Antibody Fv variants against CqsS

The target is the CAI-1 autoinducer sensor kinase/phosphatase CqsS from Desulfovibrionaceae.

Target sequence: MRFLIVDDDESIHLFMQVILAPYGECATASTGERAVEMFARARDEGRPFDVVLMDILMPGMDGHQAAELMRAREMEDGVAEADSFKLAMITCVVDDTSVDKAFFNTRACIYIVKPLDRHKVVSELREHFII

Starting Fv, with VH and VL each numbered sequentially: VH: EVQLVQSGAEVKKPGESLKISCKGSGYTSTDRSIAWVRQMPGKGLEWMGMILPRVSFTRYSPSFQGQVTISADKSITTAYLQWSSLKASDTAMYYCARSSEEDETIVEYWGQGTLVTVSS VL: DIVMTQTPLSSPVTLGQPASISCRSSQSLLLIGGGNFLSWLQQRPGQPPRLLIYKASNRLSGVPDRFSGSGAGTDFTLKISRVEAEDVGVYYCMQVLKYPWTFGGGTKVEIK

All structures and outcomes here are computed rather than measured, with each effect judged by comparing the scores of predicted interfaces.

1. What does VH L52H, in CDR-H2, do to the starting design? Predicted binding is far weaker, and the parent sequence stays. The leucine rests against target E33, whereas with histidine the model cannot place the antibody reliably. A polar ring may fit poorly in space that suits an aliphatic side chain.

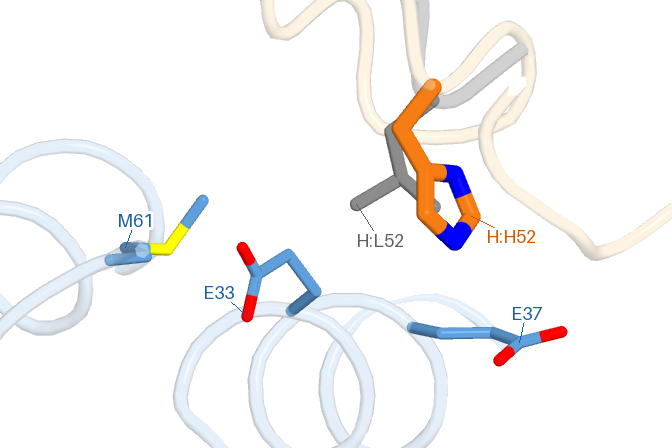
VH L52H is shown with the old side chain in gray, the new one in orange and target E33, E37 and M61 in blue. In every panel, a dashed line is a polar contact in that particular model; some don't hold up in repeat predictions, and the text doesn't count them.

2. How does a variant combining VL G33A in CDR-L1 with VL Y99V in CDR-L3 fare? It is much less likely to bind, by the model, and is dropped. The glycine only grazes target D8 and D9, while the tyrosine hydrogen-bonds to target E33 and lies against E33 and G60. Valine cannot supply that bond, but with two mutations and no dependable structure, neither can be singled out.

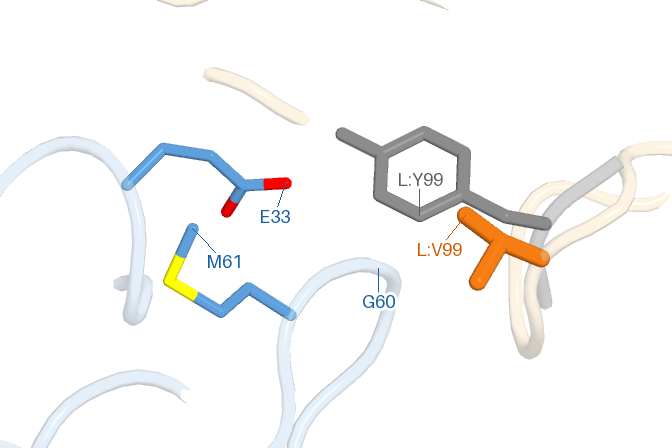
VL Y99V is shown with target E33, G60 and M61.

3. Does lengthening an acidic CDR-H1 side chain through VH D31E matter? Predicted binding is about the same, so aspartate stays. Both residues touch target E37 despite sharing its negative charge. Glutamate loses the salt bridge to target R41, which suggests that this bridge contributes little.

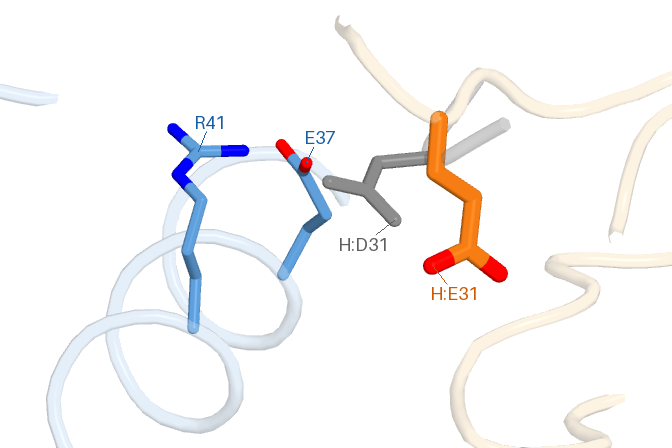
VH D31E appears beside target E37 and R41.

4. What follows when VH E104Q removes a charge from CDR-H3? The variant is level with the parent sequence by the score and is not kept. Glutamine meets target T31 and E33 as glutamate does, and VL L31 adds a contact with target P59. Neutralizing this side chain beside the acidic E33 seems to achieve little alone.

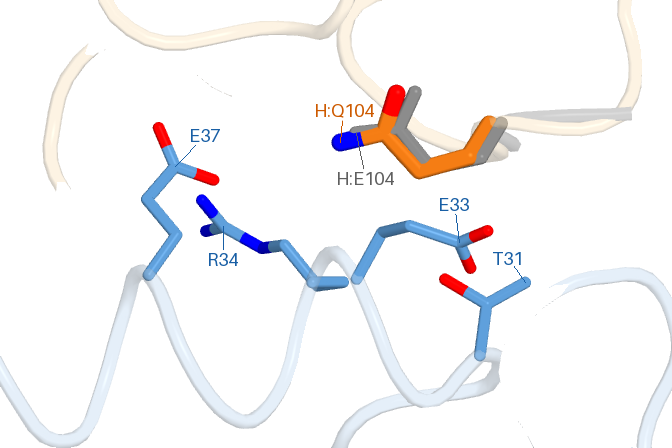
VH E104Q is drawn with target T31, E33, R34 and E37.

5. How does the model respond to VL L31Y in CDR-L1? Predicted binding is much weaker, and leucine is retained. It sits against M58 in a target loop, while the tyrosine variant yields no trustworthy arrangement of the complex. The larger, stiffer ring may crowd that loop.

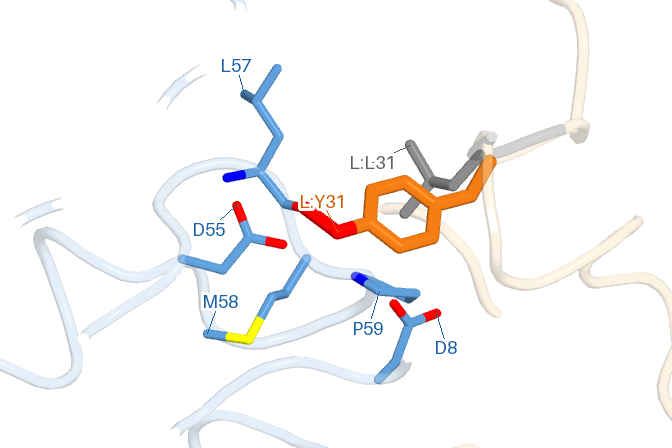
VL L31Y is shown near target D8, L57, M58 and P59.

6. What is the effect of pairing VH R54H in CDR-H2 with VL Y99N? The pair is far inferior by the score and is discarded. In the parent sequence, the arginine lies along target helix residues E37, A40 and R41 and forms a salt bridge with D44, while the tyrosine engages target E33 and G60. Both replacements may be too short to keep those contacts, but the variant's placement is uncertain and their effects cannot be separated.

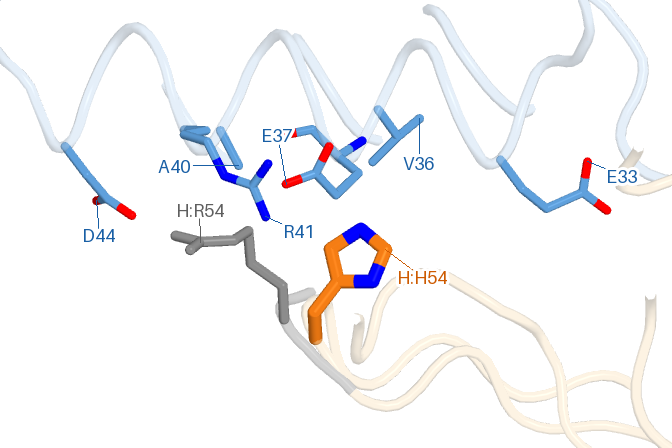
VH R54H appears with target E37, A40, R41 and D44.

7. Where does VL L97Y, in CDR-L3, leave the design? It is about as likely to bind, by the model, and leucine stays. Packing against target P59 is lost, but the hydrogen bond to target G60 survives. That bond joins two backbones, which may explain why a different side chain is tolerated.

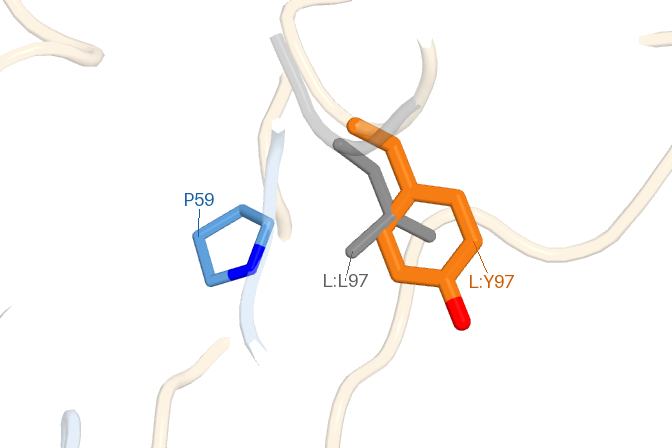
VL L97Y is drawn beside target P59.

8. What happens when VH E104N is combined with VL F37Y in CDR-L1? Predicted binding is stronger, and this variant becomes the parent sequence. The shorter, neutral asparagine still touches target T31 and E33, and tyrosine keeps an aromatic ring against target P59. VL L31 also reaches P59, though it does so without benefit in variant 4. The contacts do not reveal which mutation is responsible.

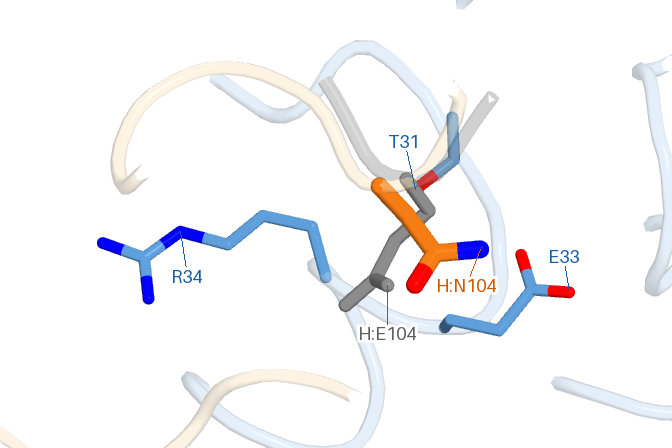
VH E104N is shown with target T31, E33 and R34.

9. How does trimming the same CDR-H3 position with VH N104A turn out? It is superior by the score and is carried forward. Alanine keeps the contacts with target T31 and E33, while VL Y99 stops packing against E33 but still hydrogen-bonds to it. Since glutamine made no difference earlier, small size probably matters more here than the removal of charge.

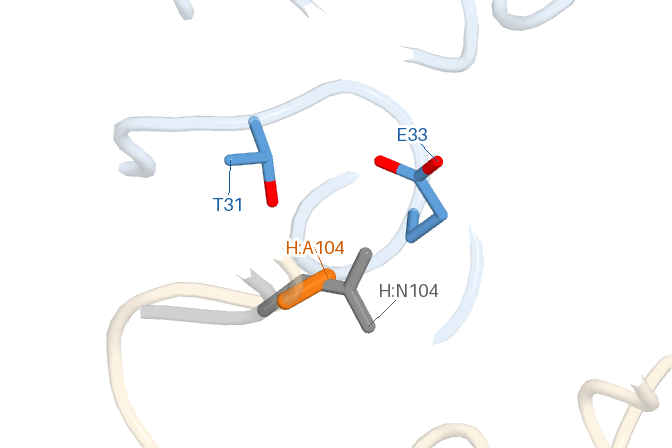
VH N104A appears next to target T31 and E33.

10. Does a larger ring in CDR-H2, from VH F57W, make a difference? Predicted binding is essentially unchanged, and phenylalanine remains. Either ring lies against target M61 and L69. This hydrophobic patch seems adequately covered by the smaller one.

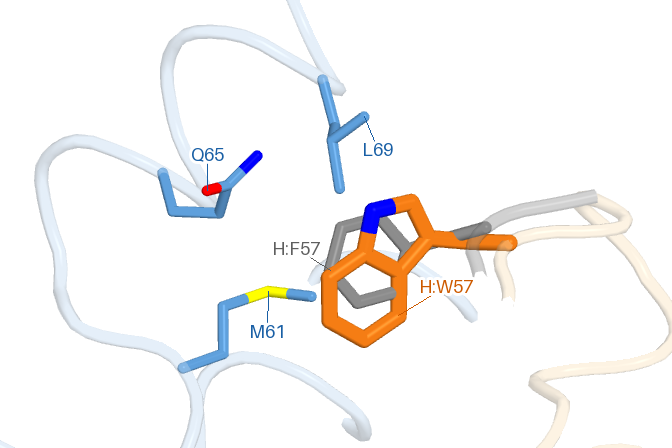
VH F57W is drawn with target M61, Q65 and L69.

11. What comes of making VL Y37A and VL Y99F together? The variant is far less likely to bind, by the model, so both tyrosines stay. Alanine removes the ring that rests on target P59, and phenylalanine lacks the hydroxyl for hydrogen bonding to target E33. Either loss could matter, but the model settles on no reliable complex and neither mutation is tested alone.

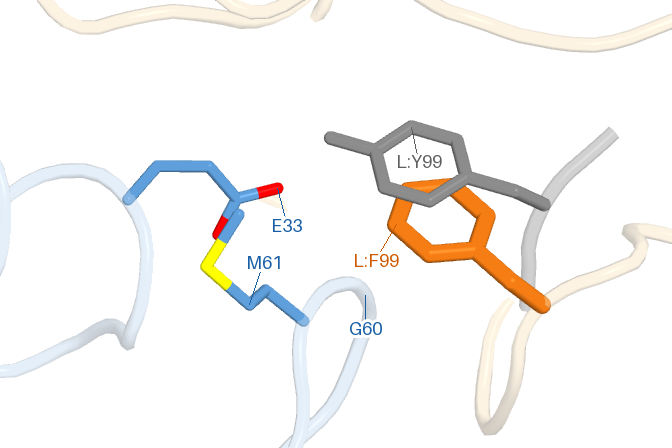
VL Y99F is shown beside target E33, G60 and M61.

12. How does VH F57Y perform alongside VL G35N in CDR-L1? The pair roughly ties with the parent sequence by the score and is not adopted. Tyrosine preserves the contacts with target M61 and L69. Where glycine had no lasting contact, asparagine hydrogen-bonds to the backbone of target D8, and VL I32 now touches target C92. Added contacts do not necessarily improve a prediction.

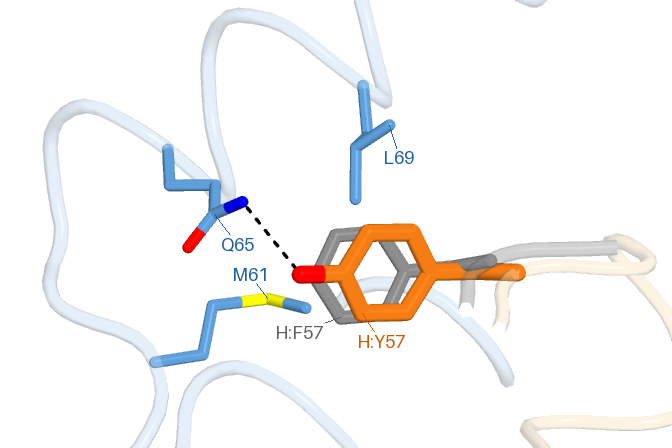
VH F57Y appears with target M61, Q65 and L69.

13. What results from VH E101D in CDR-H3 together with VL G33H? Predicted binding is much the same, and neither is kept. The shorter acid gives up a salt bridge and only brushes target R34. Histidine rests against target D9, which glycine hardly reached, and backbone hydrogen bonds appear from VH D31 to target R34 and from VL G34 to target D8. The gains and the loss may cancel, or each may be minor.

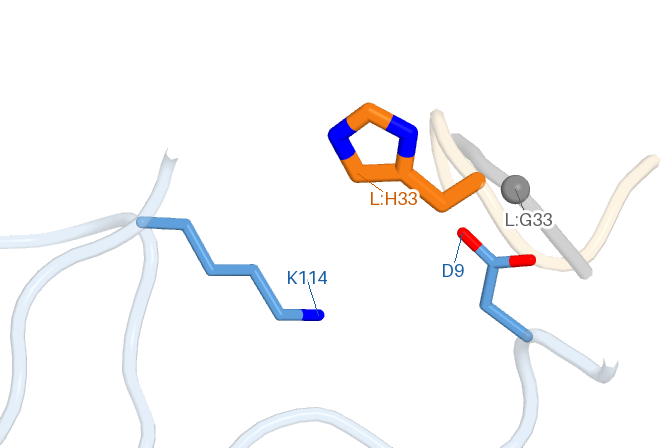
VL G33H is drawn near target D9 and K114.

14. What does reversing a charge with VH R54E do? Predicted binding is weaker, so arginine stays. Glutamate still touches target A40 but loses the packing against R41, and the salt bridge to target D44 gives way to two neighboring negative charges. A new bridge from VH R32 to target E37 does not make up the difference. Pairing with D44 appears to outweigh the arginine's closeness to the positive R41.

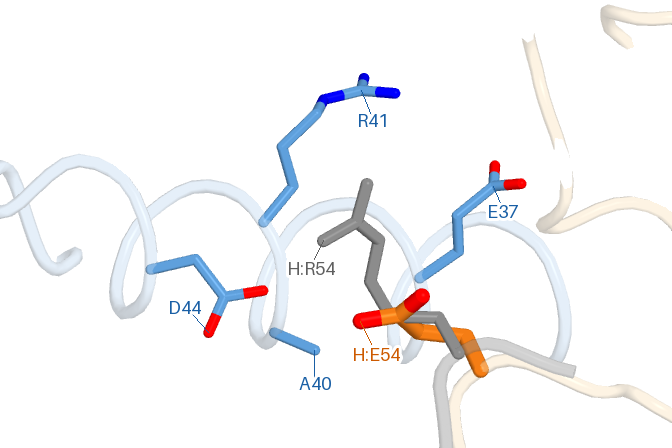
VH R54E is shown with target E37, A40, R41 and D44.

15. How does VL Y37K compare with the parent sequence? It is inferior by the score and is set aside. Lysine keeps contact with target P59 and even adds a salt bridge to target D8, so the contacts alone do not explain the result. A flat aromatic ring may fit against proline better than a flexible, charged chain does.

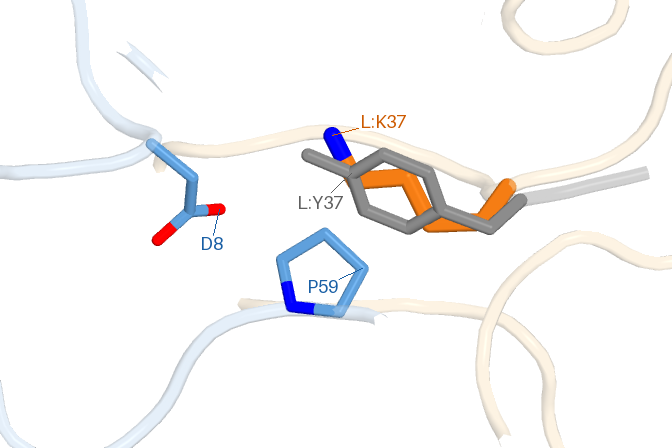
VL Y37K appears beside target D8 and P59.

16. What happens when VH R32G removes a side chain from CDR-H1? Predicted binding is far stronger, making this the new parent sequence. Glycine keeps the backbone hydrogen bond to target E37. VH D31 and VH E102 gain salt bridges to target R34, and VH R54 gains contact with target E37. In the starting design VH R32 lay near the likewise positive R34, so its removal plausibly frees that target residue to pair with the antibody's acids.

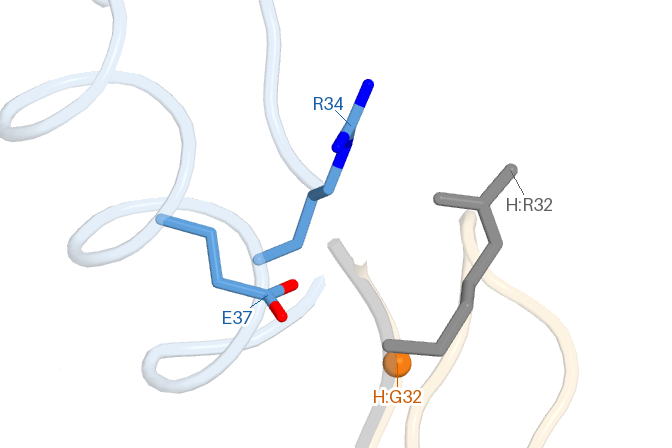
VH R32G is drawn with target R34 and E37.

17. How does the design fare with a positive charge from VH L52K? It is much less likely to bind, by the model, and leucine stays. In the parent sequence, leucine lies against target E33 and E37. Lysine might seem a natural partner for those acids, yet no convincing complex emerges. Together with the histidine result, this suggests that the position needs compact, nonpolar packing against the glutamates' carbon chains.

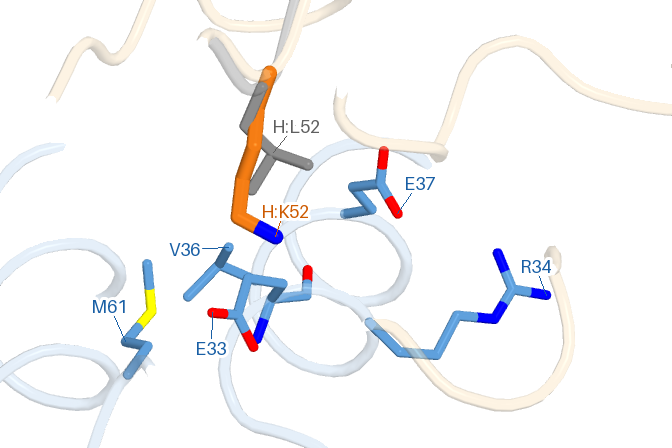
VH L52K is overlaid on the parent sequence's pose, with target E33, R34, V36, E37 and M61.

The best design overall is variant 16, which carries VH R32G, VH E104A and VL F37Y. Its predicted binding is far stronger than that of the starting design, and its interface is modelled with confidence.

Final sequence: VH: EVQLVQSGAEVKKPGESLKISCKGSGYTSTDGSIAWVRQMPGKGLEWMGMILPRVSFTRYSPSFQGQVTISADKSITTAYLQWSSLKASDTAMYYCARSSEEDATIVEYWGQGTLVTVSS VL: DIVMTQTPLSSPVTLGQPASISCRSSQSLLLIGGGNYLSWLQQRPGQPPRLLIYKASNRLSGVPDRFSGSGAGTDFTLKISRVEAEDVGVYYCMQVLKYPWTFGGGTKVEIK

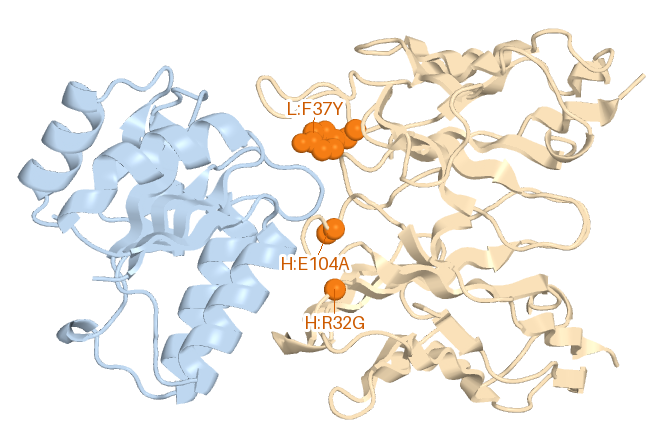
The whole final complex is shown with the target in pale blue, the antibody in pale orange and the side chains that differ from the start as orange spheres.

Along the target helix from E33 to D44, the predictions favor matched charges and close packing. Acids at VH 31, 101 and 102 pair with target R34, and arginine at VH 54 reaches target D44. Leucine at VH 52 lies against target E33 and E37, with VH V55 against target V36. Small residues are preferred at two positions, glycine at VH 32 and alanine at VH 104.

Around the target loop from M58 to M61, the predictions favor hydrophobic and aromatic side chains. These are leucine at VL 31, an aromatic ring at VL 37 against target P59, and phenylalanine, tyrosine or tryptophan at VH 57 over target M61 and L69. VL 97 bonds to target G60 through its backbone and accepts leucine or tyrosine. Tyrosine at VL 99 spans target E33 and G60 and looks worth keeping, although it was only changed alongside other mutations.

The predictions disfavor arginine at VH 32, histidine or lysine at VH 52, glutamate at VH 54, tyrosine at VL 31 and lysine at VL 37. Where a residue already packs well, a nearby opposite charge on the target is not reason enough to replace it with a charged one.